# Shaping a minibinder against ribosomal protein uL1

The starting design is a 63-residue minibinder that lays its second strand and second helix against a proline- and methionine-rich patch of bacterial uL1, a protein of the large ribosomal subunit. All structures and binding outcomes here are computer predictions, not measurements.

Target sequence: MAGKTYNAQKEKVPTQALDTAVAIAWLKEHGRSSFAETVELHIHLGINIEKSEQFVRGTVTLPGGAAKQKRVAVFTSDEKQQAAATKAGATIVGGEELVKQVLAEGKLAADITVATPDMMPKIAPAARVLGPQGLMPNPKTGTVSDDPAGVVAELAAGKLSFKMDQLGNLHEAVGKTDWDADKIEANVRAVVDAVAKARPAAAKGEFIKSITLATTMGPGVRVSV

Starting binder sequence: DEEYRIMEFYGDEEDFRELLAEAKRRGKPVRVRFMGVIFVVSEKEYEDFKELAEFWLREEAEQ

This is the structural model for those sequences.
Amino acid sequence: MAGKTYNAQKEKVPTQALDTAVAIAWLKEHGRSSFAETVELHIHLGINIEKSEQFVRGTVTLPGGAAKQKRVAVFTSDEKQQAAATKAGATIVGGEELVKQVLAEGKLAADITVATPDMMPKIAPAARVLGPQGLMPNPKTGTVSDDPAGVVAELAAGKLSFKMDQLGNLHEAVGKTDWDADKIEANVRAVVDAVAKARPAAAKGEFIKSITLATTMGPGVRVSV
Amino acid sequence: DEEYRIMEFYGDEEDFRELLAEAKRRGKPVRVRFMGVIFVVSEKEYEDFKELAEFWLREEAEQ
């Protein structure tokens, strides 16, 4: 059944790039109606993936809010900061004892980590565990901060860090099909604008080659911005 | 006061040598700005900080 339904949906997919609002409306009408699906934004970049000076990353706050709830782990030895991080919505909070637990268990059940700068040397021995999970805090992504509760609050408010993959593509959740279309559109525009502003000086030619919106289980729709 | 001085750190070999030398000379932690964040690094913490900085620099190079 999935193959038959998918093929029927694919045959109806517009062949031309659509305005963002029209694309969102199409996805909401032609998606699976039984359950809200995540709307994903895919951006293909015209950069040389072999050159580090053309690597694309950045941050953006999603005006329509976060599409996915993230489990946040906070590393700080300060009890006041631990309490504030928990209040801001952190899933796991701790200091050196949390580092020992990570080393002992060989994993950390979180989607993102935040740490104070003074905790980072203490976390360093756990890099062999956290690194492969993609959970090492990094100053470049804003996950190393003297105000970890503030970072947790920003993530809850929809702050998103984007980073292109090995093929020069970006993939970001920008909403769900049951959201107001205006919220999804605002998120899409914010991400596209932030990516455009992250254009490396060395990039030549067309920087953003294509933009596609898709639901997790459905076909993608080309978008013109 | 030297306590409030911030060493600009970019992670080359000279920066690592300077950080260790300064931490030893002062007998107190050195304030280091690396990747936009201020770290406070004592001589005792130097090796852990070095591993961390090299990890972040390696991630940048592997992208």
């Amino acid at each position: 059944m999935a193959g038959k339904t998918y093929n029927a949906q694919k045959e109806k997919v517009p062949t031309q790039a659509l305005d963002t609002a029209v694309a969102i409306a199409w996805l909401k009408e032609h998606g699976r109606s039984s359950f809200a699906e995540t709307v994903e934004l895919h951006i293909h970049l015209g950069i040389n993936i072999e050159k580090s000076e053309q690597f694309v990353r950045g941050t953006v706050t999603l005006p329509g809010g976060a599409a996915k709830q993230k489990r946040v782990a906070v590393f700080t030895s300060d009890e006041k900061q631990q309490a504030a991080a928990t209040k801001a919505g952190a899933t796991i909070v701790g200091g050196e004892e949390l580092v020992k637990q990570v080393l002992a268990e060989g994993k950390l059940a979180a989607d993102i980590t935040v740490a104070t700068p003074d905790m980072m040397p203490k976390i360093a021995p756990a890099a062999r565990v956290l690194g492969p999970q993609g959970l090492m805090p990094n100053p470049k992504t804003g996950t190393v901060s003297d105000d970890p509760a503030g970072v947790v609050a920003e993530l809850a408010a929809g702050k998103l860090s984007f980073k292109m993959d090995q093929l020069g593509n970006l993939h970001e959740a920008v909403g769900k099909t049951d959201w107001d279309a205006d919220k999804i559109e605002a998120n899409v525009r914010a991400v596209v604008d932030a990516v455009a502003k992250a254009r490396p000086a060395a990039a030549k030619g067309e920087f953003i080659k294509s933009i596609t919106l898709a639901t997790t289980m459905g076909p993608g729709v080309r978008v013109s911005v | 006061d030297e306590e409030y001085r911030i060493m600009e750190f970019y992670g080359d070999e000279e920066d690592f040598r300077e950080l260790l030398a300064e931490a030893k000379r002062r007998g107190k932690p050195v304030r280091v700005r690396f990747m936009g964040v201020i770290f406070v690094v004592s001589e005792k913490e130097y090796e852990d900080f070095k591993e961390l900085a090299e990890f972040w620099l390696r991630e940048e190079a592997e992208q």

On the binder's helix, Trp56 nestles among target residues Met120, Pro137, Asn138, Pro139 and Val144, and hydrogen bonds to the backbone of Pro137. Along the same helix, Asp48 meets target Pro121, Leu52 meets Met120, Phe55 meets Met136, and Glu59 hydrogen bonds to Asn138. From the strand, binder Val37 and Phe39 cover target Pro117, while Met35, in the preceding loop, rests on Pro139 and Lys140.

Each candidate modifies the current lead, the best design so far. Residues numbered above 63 always belong to the target.

## 1. Phe34 to His, Asp48 to Pro, Leu52 to Met

Predicted affinity falls with these three replacements. In the starting design, binder Asp48 and Leu52 touch target Pro121 and Met120, while Phe34, on the first strand, makes no lasting contact. The candidate cannot be placed reliably, so its contacts are unknown. Proline lacks the backbone amide hydrogen that a helix needs, making it a plausible cause, though the other replacements may contribute.

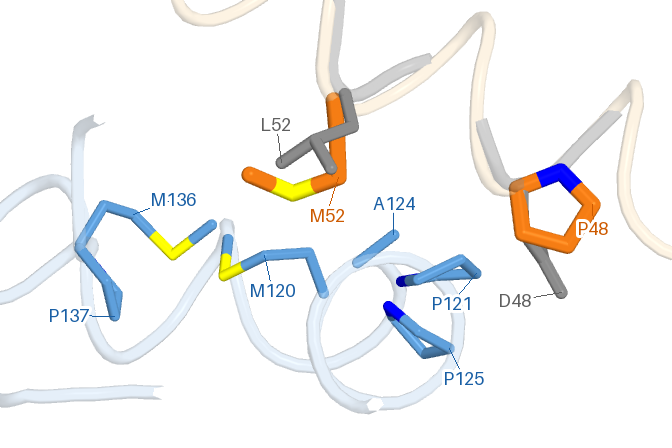
Binder Leu52 to Met and Asp48 to Pro near target Met120 and Pro121, with old side chains gray, new ones orange and target residues blue. Throughout, dashed lines are the polar contacts of just the one model drawn; the text counts only contacts that most of the models share.

## 2. Glu45 to Asp, Glu60 to Phe

The modelled interaction gets much weaker, and no dependable binding arrangement emerges. Both glutamates sit on the binder's second helix, where Glu45 grazes target Lys122 and Glu60 grazes Lys140. Shortening one acid and removing the other may reduce attraction to these lysines, although such light contacts hardly explain so large a loss.

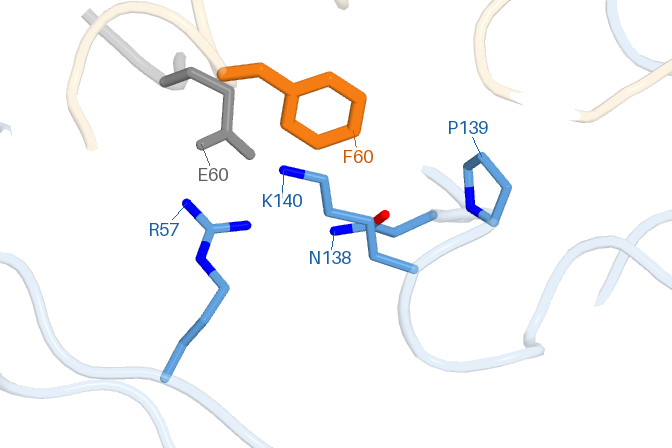
Binder Glu60 to Phe, with target Arg57, Asn138, Pro139 and Lys140.

## 3. Glu45 to Asp, Leu52 to Val, Trp56 to Arg

This combination sharply lowers predicted affinity and leaves the binder's placement uncertain. Binder Trp56 offers a broad ring to a largely nonpolar target surface, along with a hydrogen bond to Pro137. Arginine can donate hydrogen bonds too, but it is flexible, charged and costly to bury. Losing the ring is the likeliest explanation, though its effect cannot be separated from shortening residues 45 and 52.

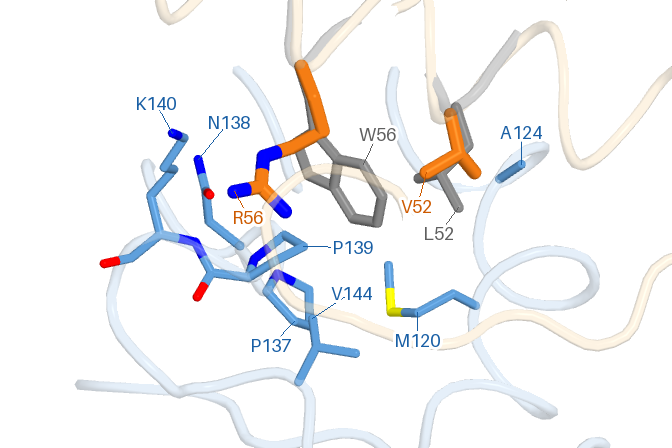
Binder Trp56 to Arg and Leu52 to Val, laid onto the earlier pose, near target Met120, Pro137 and Pro139.

## 4. Leu52 to Tyr, Phe55 to Leu

The result is a far weaker modelled interaction. Binder Leu52 and Phe55 lie against target Met120 and Met136 in the current lead, but the candidate has no trustworthy position. Tyrosine may be too bulky at 52, while leucine at 55 gives up an aromatic face of the kind that pairs well with methionine.

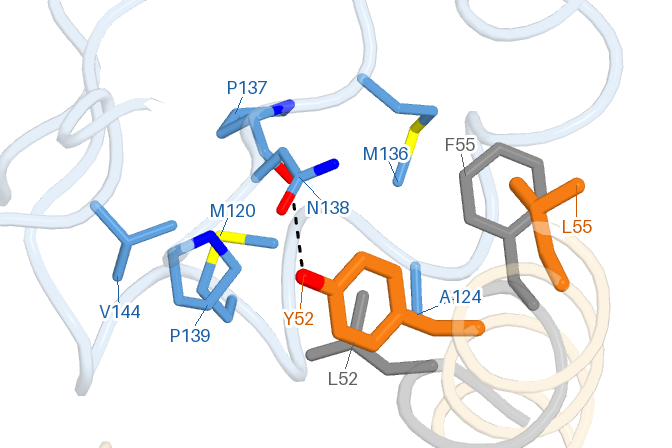
Binder Leu52 to Tyr and Phe55 to Leu beside target Met120, Ala124 and Met136.

## 5. Ile38 to Val, Phe55 to Tyr

Predicted affinity rises, and this candidate becomes the current lead. Where binder Phe55 lay against target Met136, Tyr55 lies against Gly131, whose lack of a side chain lets a ring approach closely. On the strand, Val38 brushes Pro121, whereas Ile38 brushed Pro117.

The whole binder also shifts. Its Val37 trades target Pro139 for Met120, Phe39 leaves Pro117 and Val144 for Pro121, and Asp48 gains Pro125. The improvement may come from this reseating, and neither replacement can take sole credit.

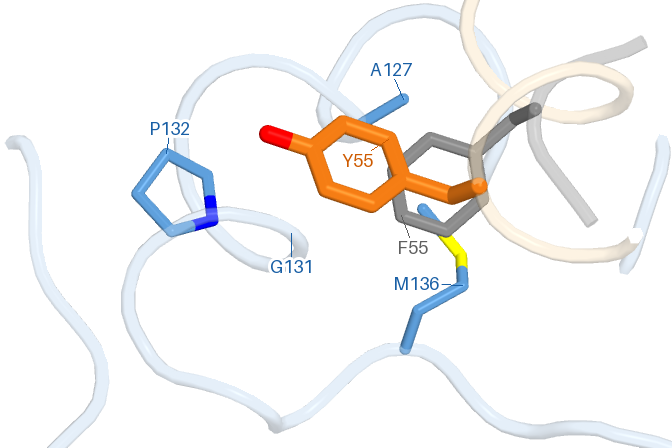
Binder Phe55 to Tyr, with target Ala127, Gly131, Pro132 and Met136.

## 6. Val38 to Ile, Asp48 to Gly

With this pair, the modelled interaction weakens. In the current lead, binder Asp48 rests on target Ala124 and Pro125, whereas glycine only skims Pro121 and Ala124. Ile38 again brushes Pro117, and the binder moves: Val37 returns to Pro139, Phe39 to Pro117 and Leu52 to Met120, while Glu51 loses Ala127. With contacts both gained and lost, it is unclear which replacement is responsible.

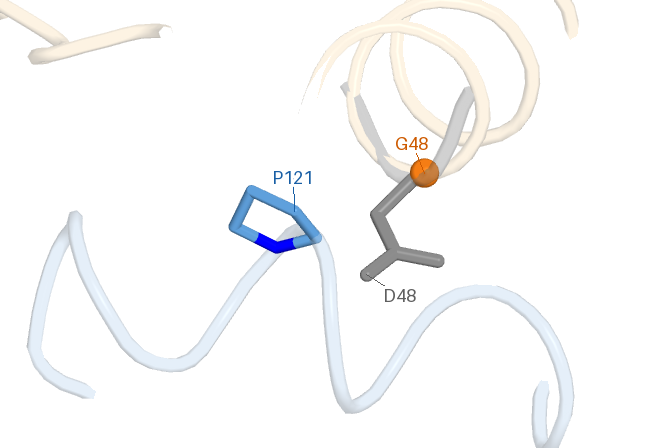
Binder Asp48 to Gly near target Pro121, with the old binder laid onto the new pose.

## 7. Val38 to Ile, Lys44 to Glu, Asp48 to Gly

Predicted affinity again falls below that of the current lead. The shift and the exchanged contacts repeat those of the previous candidate. Binder position 44, on the second helix, has no persistent target contact as either lysine or glutamate, which may be why reversing its charge offers no rescue.

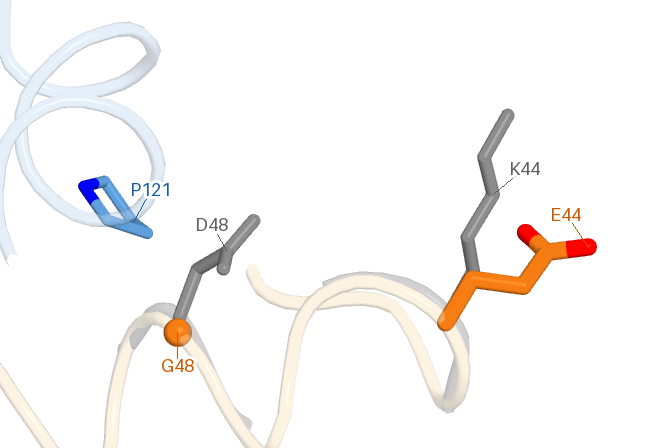
Binder Asp48 to Gly and Lys44 to Glu, with target Pro121 and the old binder laid onto the new pose.

## 8. Val38 to Ile, Glu62 to Arg

Here the modelled interaction becomes much weaker. Binder residue 38 loses its faint touch on target Pro121, and residue 62, late in the second helix, holds no regular contact before or after. The contacts do not explain the loss. Three weaker candidates now share Ile38, which hints that valine suits this lead better, but each carries other replacements.

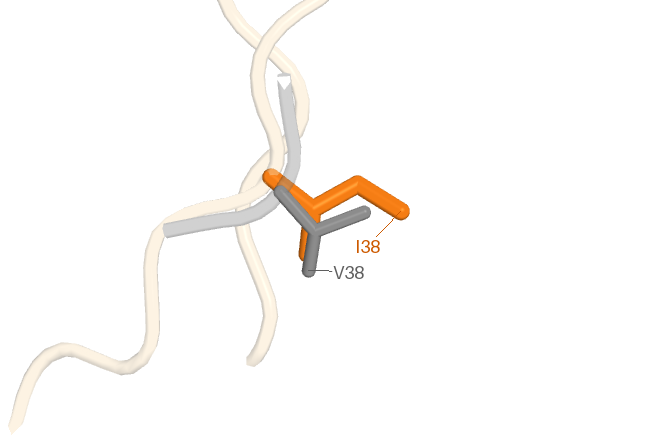
Binder Val38 to Ile, with no target residue close enough to be drawn.

## 9. Val41 to Ile, Asp48 to Gly, Leu52 to Val

Predicted affinity rises substantially, and all three replacements pass into the current lead. Binder Leu52 lay on target Ala124 and Met136, whereas Val52 sits on Met120 and Ala124. Gly48 gives up the aspartate's packing on Ala124 and Pro125 for a light touch on Pro121 and Ala124. On the strand, Ile41 just reaches Pro121.

As the binder shifts, Val37 regains target Pro139 and Phe39 regains Pro117 and Val144. They release Met120 and Pro121 respectively, and Glu51 leaves Ala127. Smaller side chains on the helix may let it settle together with the strand. Gly48 and Val52 have both appeared in weaker candidates, so a replacement has to be judged with its companions.

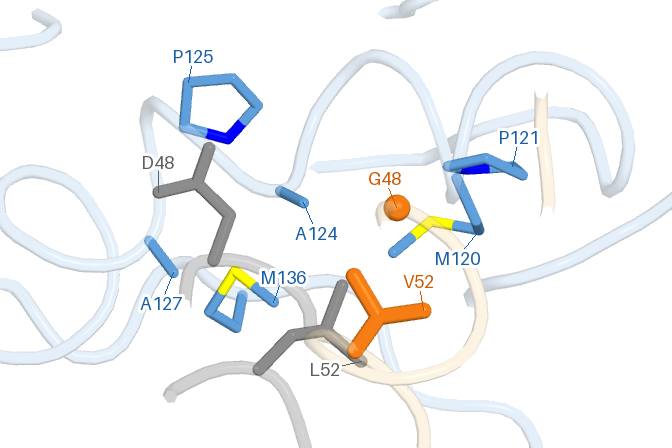
Binder Leu52 to Val and Asp48 to Gly beside target Met120, Pro121, Ala124 and Pro125.

## 10. Val52 to Trp, Glu60 to Gln

A steep fall in predicted affinity follows, with no reliable placement of the binder. Tryptophan probably overfills the space that binder Val52 occupies against target Met120 and Ala124. In the current lead, binder Glu60 also forms a salt bridge with Lys140, which neutral glutamine cannot preserve. Either change could be costly.

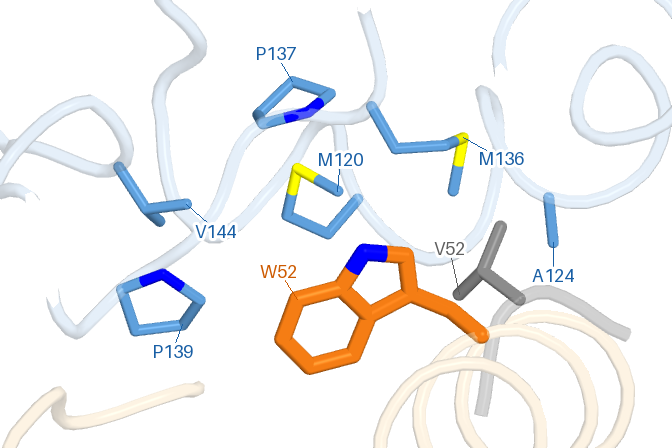
Binder Val52 to Trp among target Met120, Ala124 and Met136.

## 11. Val52 to Asn, Trp56 to Tyr, Glu60 to Trp

The modelled interaction is far weaker, and the new contacts cannot be established. Chemistry suggests three problems along the binder's helix. Asparagine brings a polar amide to target Met120 and Ala124. Tyrosine is unlikely to reproduce both the packing of Trp56 and its hydrogen bond to Pro137. Tryptophan at 60 removes the charge paired with Lys140.

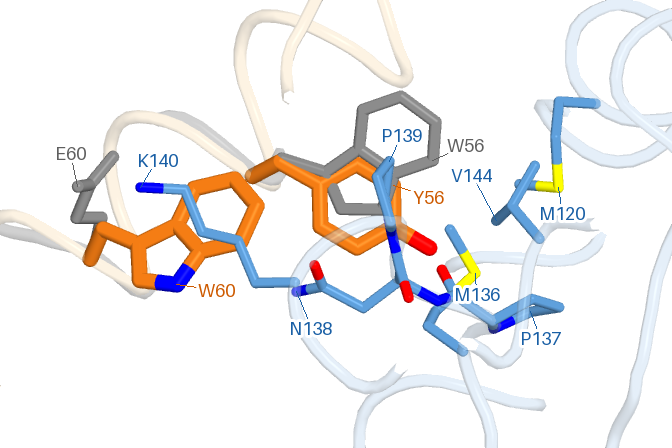
Binder Trp56 to Tyr and Glu60 to Trp, laid onto the earlier pose, near target Met120, Pro137 and Lys140.

## 12. Val40 to Glu, Tyr55 to Phe

Predicted affinity stays about level, so the current lead is kept. Binder position 40, on the strand, makes no sustained contact in either form. Phe55 covers target Gly131 and Met136 just as Tyr55 does, and Val52 gains Met136. In this setting the ring appears to matter more than its hydroxyl.

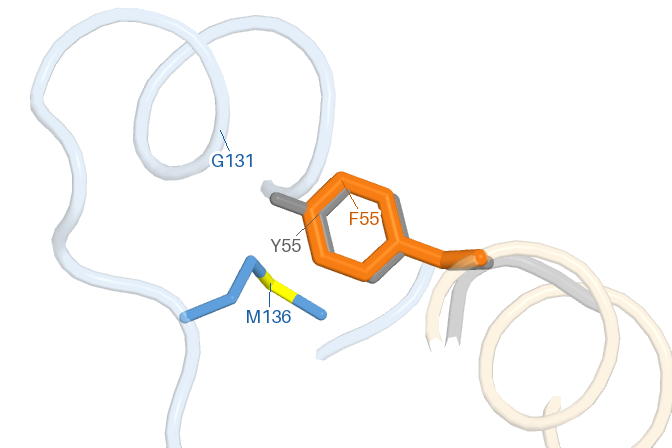
Binder Tyr55 to Phe beside target Gly131 and Met136.

## 13. Val38 to Ser, Glu45 to Val

These replacements leave the modelled interaction essentially unchanged and are not carried forward. Binder Ser38 grazes target Pro117 as valine does, and Val45 takes over the glutamate's contact with Pro121. Packing against this proline probably relies on side-chain carbons, which both residues supply, more than on charge.

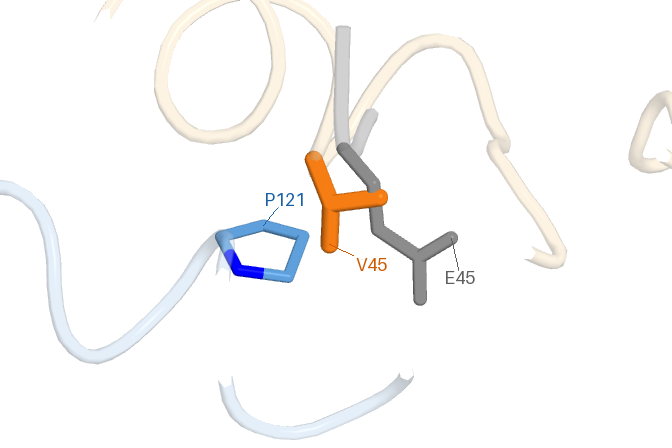
Binder Glu45 to Val next to target Pro121.

## 14. Met35 to Ala, Gly48 to Glu

There is little change in predicted affinity, and the current lead stands. Binder Ala35 still meets target Pro139 and Lys140, suggesting that the loop does not need methionine's length. Glu48 makes fuller contact with Pro121 and Ala124 than glycine does, while binder Phe34 gains Pro139 and Val52 gains Met136. Extra contacts need not strengthen a modelled interaction.

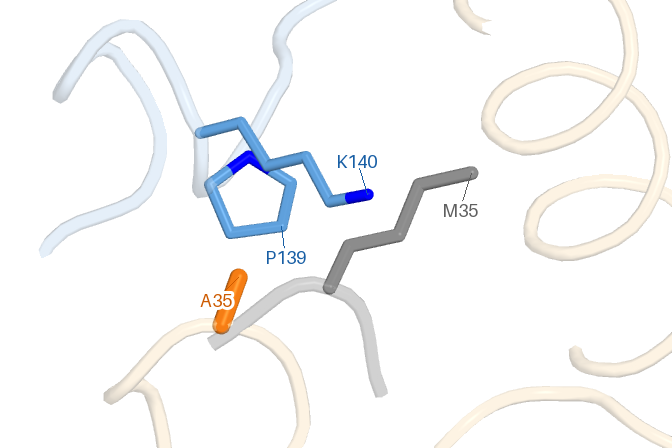
Binder Met35 to Ala beside target Pro139 and Lys140.

## 15. Lys24 to Arg, Gly48 to Asn

The modelled interaction holds roughly steady, and neither replacement is kept. Binder position 24, on the first helix, stays out of the interface. Asn48 rests on target Pro121 and Ala124 and hydrogen bonds to the Pro121 backbone. Binder Glu45 gains a salt bridge to Lys122, while Glu51 loses Ala124. The new polar bonds may merely offset that loss and the cost of displacing water.

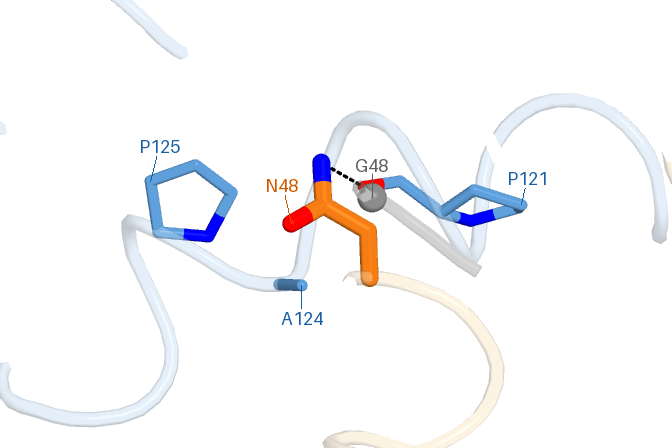
Binder Gly48 to Asn, with target Pro121, Ala124 and Pro125.

## 16. Gly48 to Trp, Tyr55 to Trp

Predicted affinity drops steeply, and the candidate has no credible placement. Binder Gly48 lies close to the target helix at Pro121 and Ala124, where glutamate and asparagine fit but tryptophan may not. At 55, the larger double ring could disturb the fit against Gly131 and Met136. Crowding is a reasonable inference at either site.

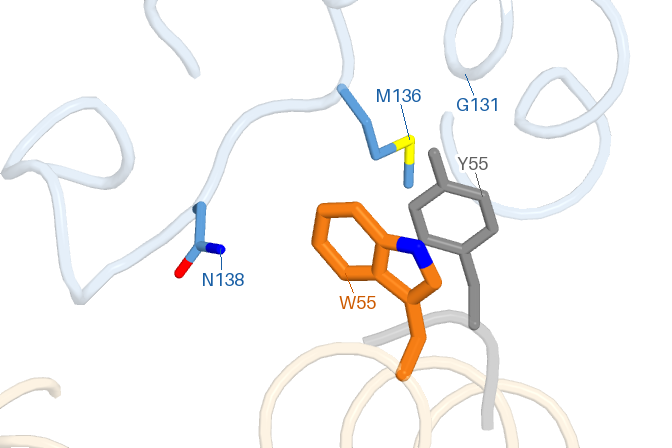
Binder Tyr55 to Trp near target Gly131, Met136 and Asn138.

## What the target wants from a binder

The best design is candidate 9, whose predicted affinity is far above that of the start. It carries Ile38 to Val and Phe55 to Tyr from candidate 5, plus Val41 to Ile, Asp48 to Gly and Leu52 to Val.

Final binder sequence: DEEYRIMEFYGDEEDFRELLAEAKRRGKPVRVRFMGVVFVISEKEYEGFKEVAEYWLREEAEQ

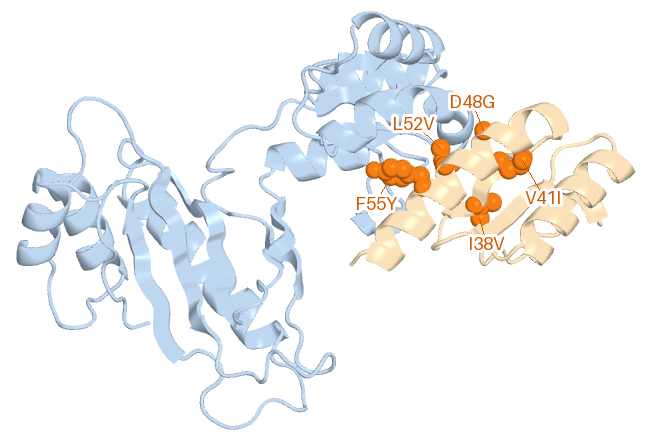
The final complex, with the target pale blue, the binder pale orange and side chains that differ from the start as orange spheres.

The predictions favor a mostly nonpolar binder face built around Trp56, which fits against target Met120, Asn138, Pro139 and Val144 and hydrogen bonds to the Pro137 backbone. Beside it, they favor a compact hydrophobic residue such as valine at 52, and tyrosine or phenylalanine at 55. Binder Val37 and Phe39, never varied here, extend this face over Pro117. At its edge, Glu59 hydrogen bonds to target Asn138, and an acid at 60 pairs with Lys140.

Binder positions 35 and 45 appear tolerant, and 48 accepts glycine, glutamate or asparagine. At 38, valine or serine looks safer than isoleucine. The predictions argue against proline or tryptophan at 48, aromatic or polar residues at 52, leucine or tryptophan at 55, replacing Trp56, and removing the charge at 60, although each warning rests on candidates with several replacements.